Designing a minibinder for sll1512

The target is the uncharacterized HTH-type transcriptional regulator sll1512 from Synechocystis sp.

Target sequence: MEKVFPHTAMTQANADPCFETGHICPIQHVVDLLDNKWSILVLRELFKGQRRTGQLLDALPGCSTKTLTLRLRQLETHGIINRDVYPEIPPRVEYSLTARGREIQPVLIAMHKLGSDWLEQESCECSLLTGEGPN

Starting binder sequence: MSIAYLRETAKQLETPEQARGFVEVLLDEIAYLAAGEEDADGEIEAAKDIMRGMARDGENRAVIEAMLRKLSDEDRRDIERAVLN

Modelled complex:
Amino acid sequence: MEKVFPHTAMTQANADPCFETGHICPIQHVVDLLDNKWSILVLRELFKGQRRTGQLLDALPGCSTKTLTLRLRQLETHGIINRDVYPEIPPRVEYSLTARGREIQPVLIAMHKLGSDWLEQESCECSLLTGEGPN
Amino acid sequence: MSIAYLRETAKQLETPEQARGFVEVLLDEIAYLAAGEEDADGEIEAAKDIMRGMARDGENRAVIEAMLRKLSDEDRRDIERAVLN
Repeated sequence: MEKVFPHTAMTQANADPCFETGHICPIQHVVDLLDNKWSILVLRELFKGQRRTGQLLDALPGCSTKTLTLRLRQLETHGIINRDVYPEIPPRVEYSLTARGREIQPVLIAMHKLGSDWLEQESCECSLLTGEGPN
Repeated sequence: MSIAYLRETAKQLETPEQARGFVEVLLDEIAYLAAGEEDADGEIEAAKDIMRGMARDGENRAVIEAMLRKLSDEDRRDIERAVLN
């Protein structure tokens, strides 16, 4: 699904569309969402399936609860993840990827491939690399 | 989650496992409210008050203390001051 930006600014020959008045740079838009390692690592974990806050903290050593929750709320606000509350006793709160969130997978796969090449490690087979996400 | 719902849930806890799960929910809710752009200080204080009430029971207090030890020093001190003081 394509986003519609409210811009009809006239473009001129030789203008770089990313810097024209009335255009939003697509790379900058994604960077604004993913410009923090914790946001990226949260997404990596959620490709494995839905997670509670404690499970995310366990998977992300060094991330404080405050930092993690800030990133989760940012991702939720952008429609990348869901926060679901199940009315049990006690209630269960789970985070999961939306369909829009799953669209980030090719970017993470490319990052994983590049990092593996630079570290000179064999690529692992994981949910990110298979493109299937959590079953 | 409304504060009224959380207060009612606190009265329905029957086991240490339920208490542990609920403390996790309260800690998550406090962090979630604090991460928002809106002023949620009233709701945050109410959630801490629920946990403070739970801490009057010795078994629940032990659960809260154990879970707070898993937090960063900053997060732990803030909650300890409000809840266990």

All structures and outcomes here are computed predictions, untested by experiment.

What does p.Asp28Glu, in the binder's second helix, do?

Prediction: Computed binding goes up, and this variant becomes the best design so far. Asp28 hydrogen-bonds to target Thr53 and Tyr95 and forms a salt bridge with target Arg83, whereas the longer glutamate simply rests against Thr53. These contacts do not explain the gain.

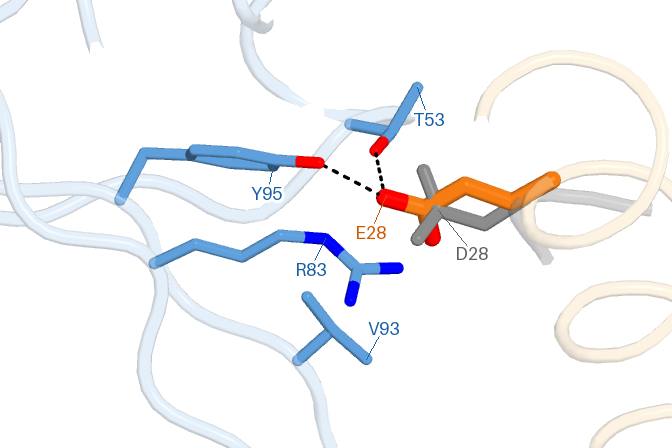
Binder p.Asp28Glu is shown with the old side chain gray, the new one orange, and target Thr53, Arg83, Val93 and Tyr95 blue. Throughout, dashed lines are the polar contacts of just the one model drawn; only those that persist from model to model count as bonds in the text.

How does the binder respond to the loop mutation p.Leu13Tyr?

Prediction: The modelled interaction is about the same, so Leu13 stays. Either side chain only grazes target Ile89, while binder Leu6 replaces Val25 against target Pro91.

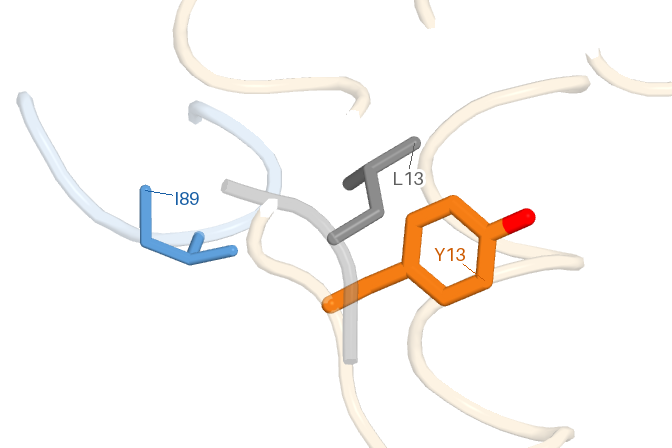
Binder p.Leu13Tyr appears beside target Ile89.

What follows from p.Met1Gln at the binder's N terminus?

Prediction: Predicted binding is far weaker, and Met1 is kept. Methionine lies against target Val85 and Pro91, but glutamine finds no lasting contact. Its polar amide probably suits this nonpolar patch poorly.

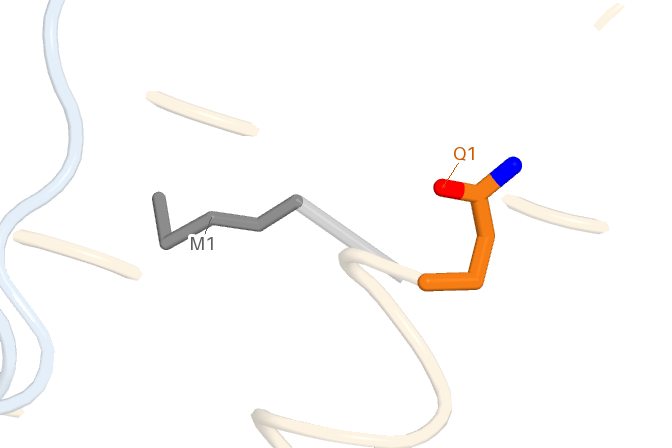
For p.Met1Gln, the old binder is superimposed on the new pose.

What is the effect of p.Gln12Leu in the binder's first helix?

Prediction: Computed binding is essentially unchanged, so Gln12 remains. Both residues touch target Ile89, and a more hydrophobic partner brings no evident benefit, even with a new salt bridge from binder Glu38 to target Arg73.

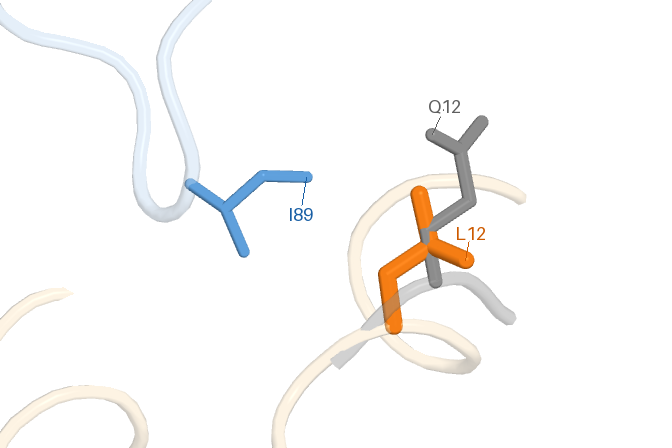
Binder p.Gln12Leu is drawn with target Ile89.

How does p.Leu13Phe fare in the binder's loop?

Prediction: The modelled interaction gets weaker, and leucine is retained. Like tyrosine, phenylalanine hardly reaches target Ile89, and binder Val25 loses target Pro91. An aromatic ring seems to offer little here, though the contacts do not show why phenylalanine fares worse than tyrosine.

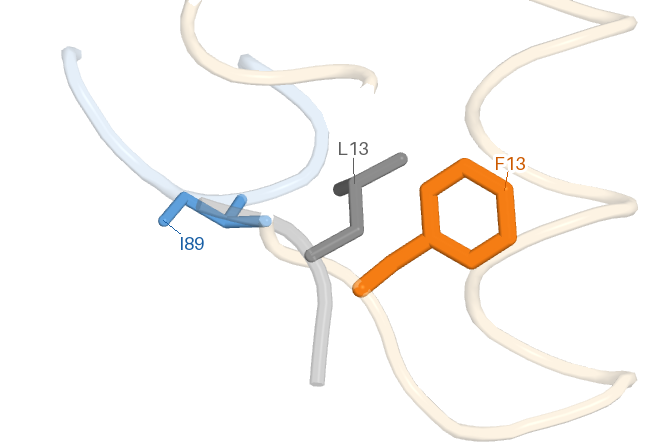
Binder p.Leu13Phe appears near target Ile89.

What happens with p.Gln18Glu in the binder's second helix?

Prediction: The predicted effect is roughly neutral, and Gln18 stays. Glutamine hydrogen-bonds to the backbone of target Ile89 and touches Ile89 and Pro90, while glutamate keeps only Pro90. New contacts elsewhere, including a hydrogen bond from binder Glu24 to the backbone of target Gly54, may compensate.

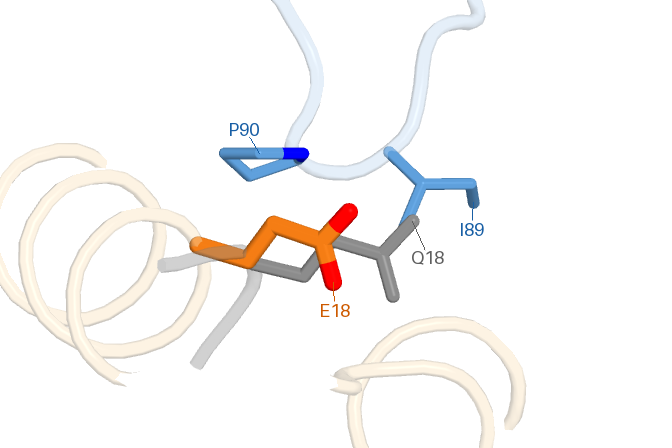
Binder p.Gln18Glu is shown with target Ile89 and Pro90.

What does p.Met1Trp do at the start of the binder?

Prediction: Computed binding goes down sharply, so methionine remains. Tryptophan still meets target Val85 and Pro91, but binder Tyr5 and Val25 lose Pro91, and binder Tyr32 no longer rests against target Glu76. The bulky ring may disturb the surrounding fit, suggesting that hydrophobicity alone is not enough.

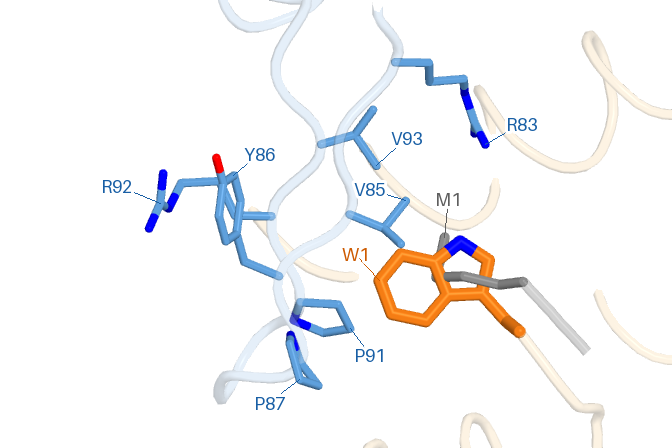
Binder p.Met1Trp is drawn among target residues including Val85, Pro87, Pro91 and Val93.

How does p.Gly36Trp, just after the binder's second helix, affect the design?

Prediction: The predicted effect is strongly negative, and Gly36 is kept. Glycine only brushes target Arg73, whereas tryptophan lies against target Leu70, Arg73 and Gln74. However, binder Tyr32 loses its contact with target Thr69 and its hydrogen bonds to target Arg73 and Glu76, which probably outweighs the added packing.

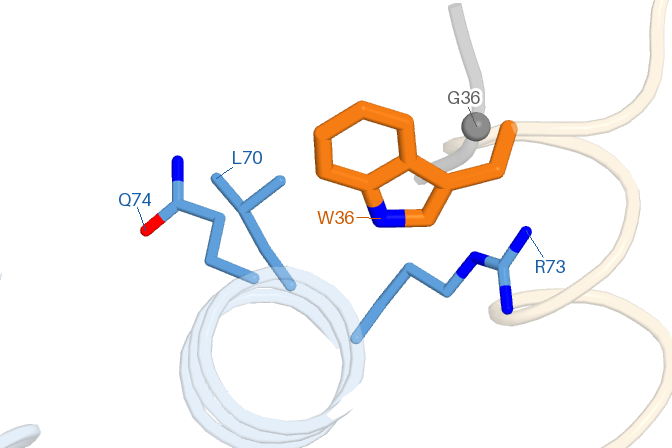
Binder p.Gly36Trp appears with target Leu70, Arg73 and Gln74.

What comes of p.Thr9Val in the binder's first helix?

Prediction: Predicted binding is slightly stronger, and Val9 joins Glu28 in the best design so far. Threonine scarcely meets target Pro90 and Pro91, while valine settles against target Ile89 and Pro91. Swapping a hydroxyl for a methyl likely suits this nonpolar loop without adding much bulk.

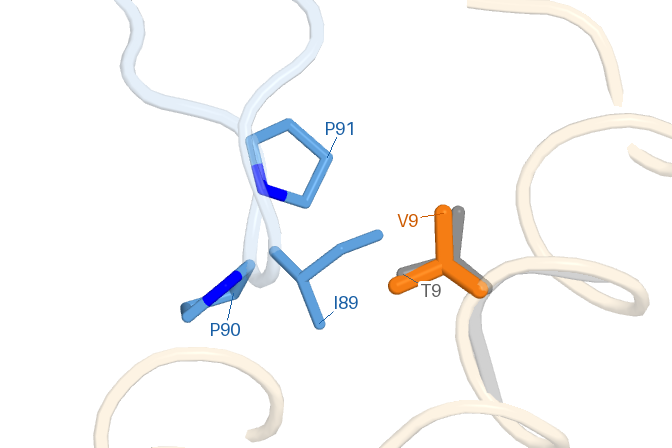
Binder p.Thr9Val is shown beside target Ile89, Pro90 and Pro91.

What if the binder takes p.Tyr5Glu, p.Val25Phe, p.Glu29Gln and p.Ala66Glu together?

Prediction: The modelled interaction gets slightly weaker, and none is adopted. In the first helix, Glu5 gives up tyrosine's contacts with target Pro87 and Pro91. In the second, Phe25 reaches target Val85 and Val93 as well as Pro91, and Gln29 trades a salt bridge with target Arg83 for a hydrogen bond. Binder position 66 stays off the interface. Gains and losses may partly cancel.

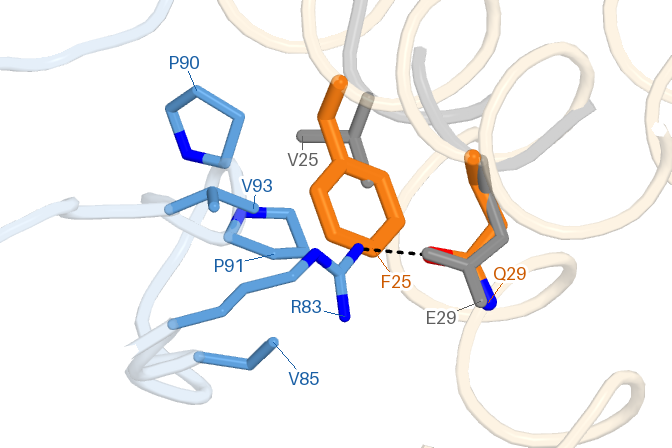
Binder p.Val25Phe and p.Glu29Gln appear with target Arg83, Val85, Pro90, Pro91 and Val93.

What does p.Glu29Gln do by itself?

Prediction: Computed binding goes down, so the binder keeps Glu29. The neutral amide hydrogen-bonds to target Arg83 but cannot form glutamate's salt bridge, suggesting that the charge matters. The milder loss in the previous variant hints that its other mutations together offset some of this cost.

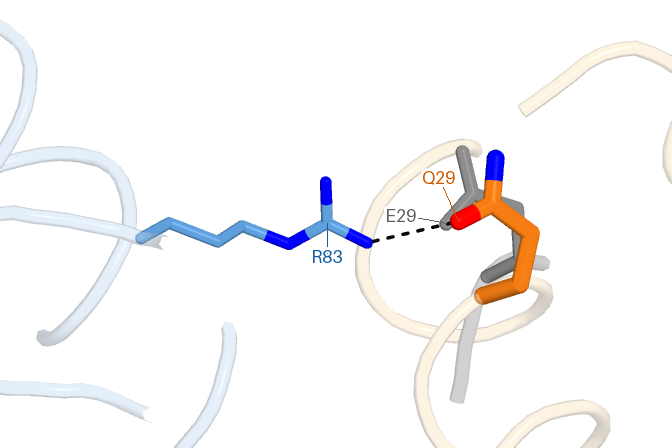
Binder p.Glu29Gln is drawn with target Arg83.

How does the binder fare with p.Arg20Lys, p.Glu28Asp, p.Asp75Met and p.Asp78Glu?

Prediction: Predicted binding is weaker, and the set is dropped. Asp28 exchanges packing against target Thr53 for a hydrogen bond to it and a salt bridge with target Arg83. In the fifth helix, Met75 meets target Thr65, where aspartate only skimmed target Lys66. Binder positions 20 and 78 have no stable contact either way. Undoing the earlier gain at position 28 plausibly contributes.

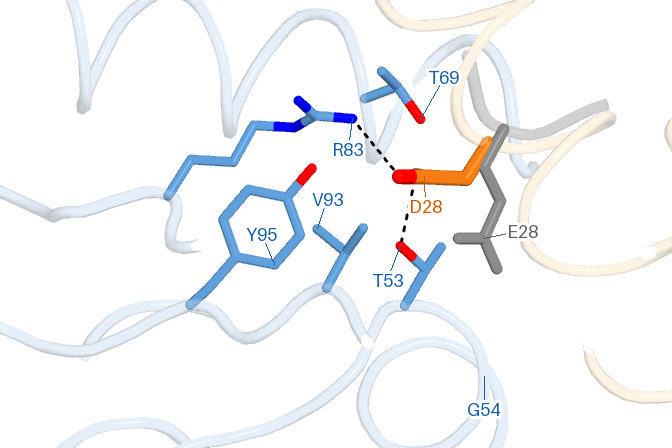
Binder p.Glu28Asp is shown among target residues including Thr53, Arg83 and Tyr95.

What results from combining p.Ala47Leu, p.Leu71Thr, p.Arg76Lys and p.Glu80Phe in the binder?

Prediction: The predicted effect is slightly positive, and all four enter the best design so far. In the fifth helix, Lys76 leans on target Thr65 and hydrogen-bonds to it, whereas arginine had no lasting contact. The other positions do not steadily engage the target before or after. The new contact may help, but no mutation can be credited alone.

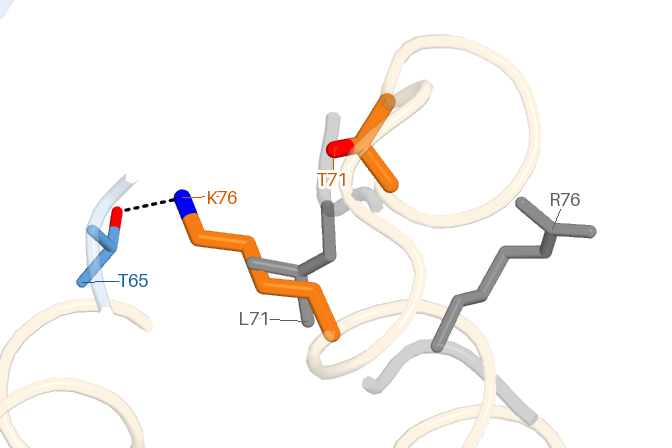
Binder p.Arg76Lys and p.Leu71Thr appear with target Thr65.

What does p.Asp78Glu alone do in the binder's fifth helix?

Prediction: Computed binding holds about level, so Asp78 stays. Neither acid engages the target steadily, and a new hydrogen bond from binder Asp73 to target Thr65 brings no clear advantage.

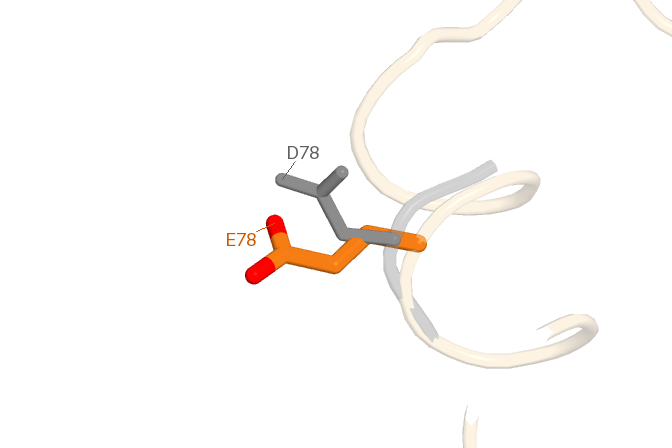
Binder p.Asp78Glu is shown in close-up.

What happens when the binder carries p.Glu28Asp, p.Arg56Gln, p.Glu74Arg and p.Asp75Met?

Prediction: The modelled interaction gets weaker, and none is carried forward. Asp28 keeps the hydrogen bond to target Thr53 and pairs with target Arg83, but loses the packing against Thr53. Met75 now lies against target Thr65 as binder Lys76 loses that packing, and binder Ala35 shifts from target Leu70 and Arg73 to Thr69. Binder positions 56 and 74 remain without stable contacts. The result fits a preference for Glu28, without isolating it.

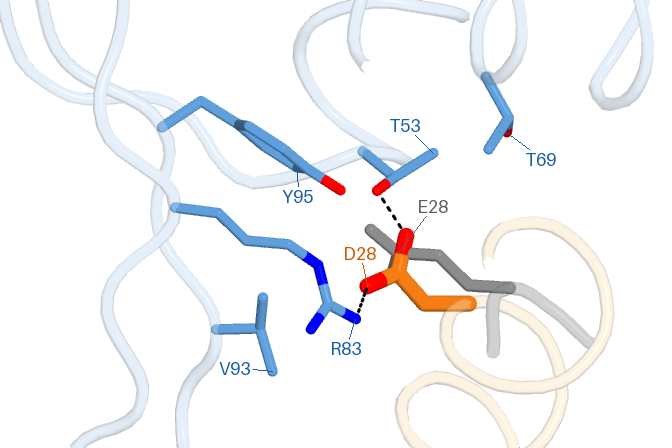
Binder p.Glu28Asp is drawn with target Thr53, Thr69, Arg83, Val93 and Tyr95.

How do p.Tyr5Trp, p.Gly21Phe, p.Gly36Gln and p.Asp73Ser affect the binder together?

Prediction: Predicted binding is much weaker, and the variant is set aside. Trp5 adds target Val85 to tyrosine's contacts with Pro87 and Pro91, while binder positions 21 and 73 remain marginal. Gln36 hydrogen-bonds to target Arg73, which glycine only brushed, but that arginine loses its bond to the backbone of binder Tyr32 and its contact with binder Ala35. The same backbone bond disappears with p.Gly36Trp, so replacing glycine is a plausible, unproven cause.

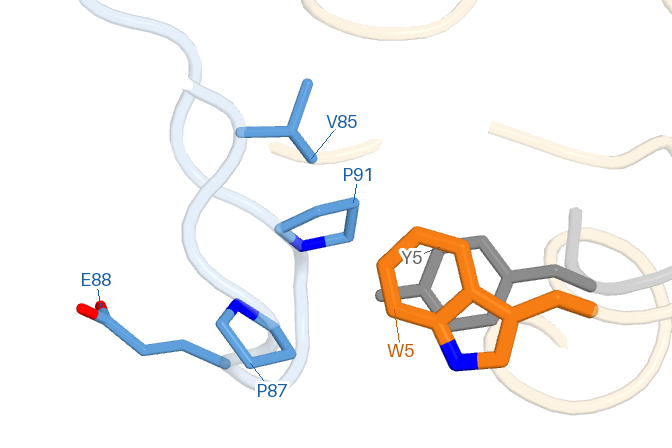
Binder p.Tyr5Trp appears with target Val85, Pro87, Glu88 and Pro91.

The best design overall carries p.Thr9Val, p.Asp28Glu, p.Ala47Leu, p.Leu71Thr, p.Arg76Lys and p.Glu80Phe, and its predicted binding is far stronger than the starting design's.

Final binder sequence: MSIAYLREVAKQLETPEQARGFVEVLLEEIAYLAAGEEDADGEIEALKDIMRGMARDGENRAVIEAMLRKTSDEDKRDIFRAVLN

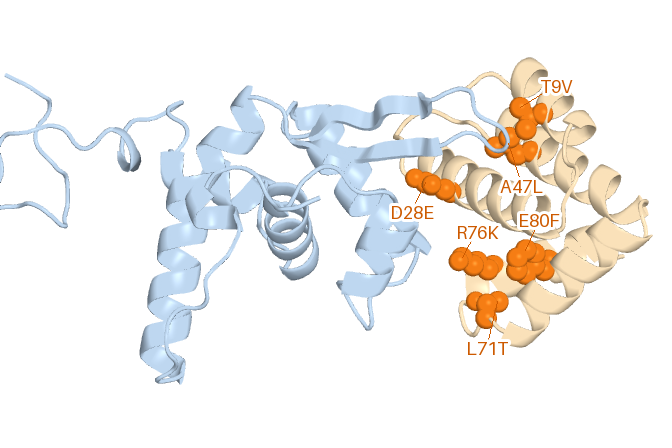
The final complex shows the target in pale blue and the binder in pale orange, with side chains that differ from the start as orange spheres.

Against this target, the predictions favor closely fitting, largely nonpolar side chains around target Val85 and the loop from Pro87 to Pro91, supplied by binder Met1, Tyr5, Val9, Phe22 and Val25. Flexible methionine is preferred at position 1, and valine slightly at position 9. Along the binder's second helix, they favor Glu28 against target Thr53 and a negative charge at position 29 opposite target Arg83. Binder Tyr32 spans target Thr69, Arg73, Glu76 and Arg83, flanked by small Ala31 and Ala35, with Gly36 apparently leaving it room. Binder Lys76 reaches target Thr65, though its own contribution is uncertain.

The predictions argue against a polar amide or bulky ring at binder position 1, aromatic rings at 13, shortening Glu28, neutralizing Glu29 and putting a large side chain at 36. Extra contacts are not expected to help when they displace those of binder Tyr32.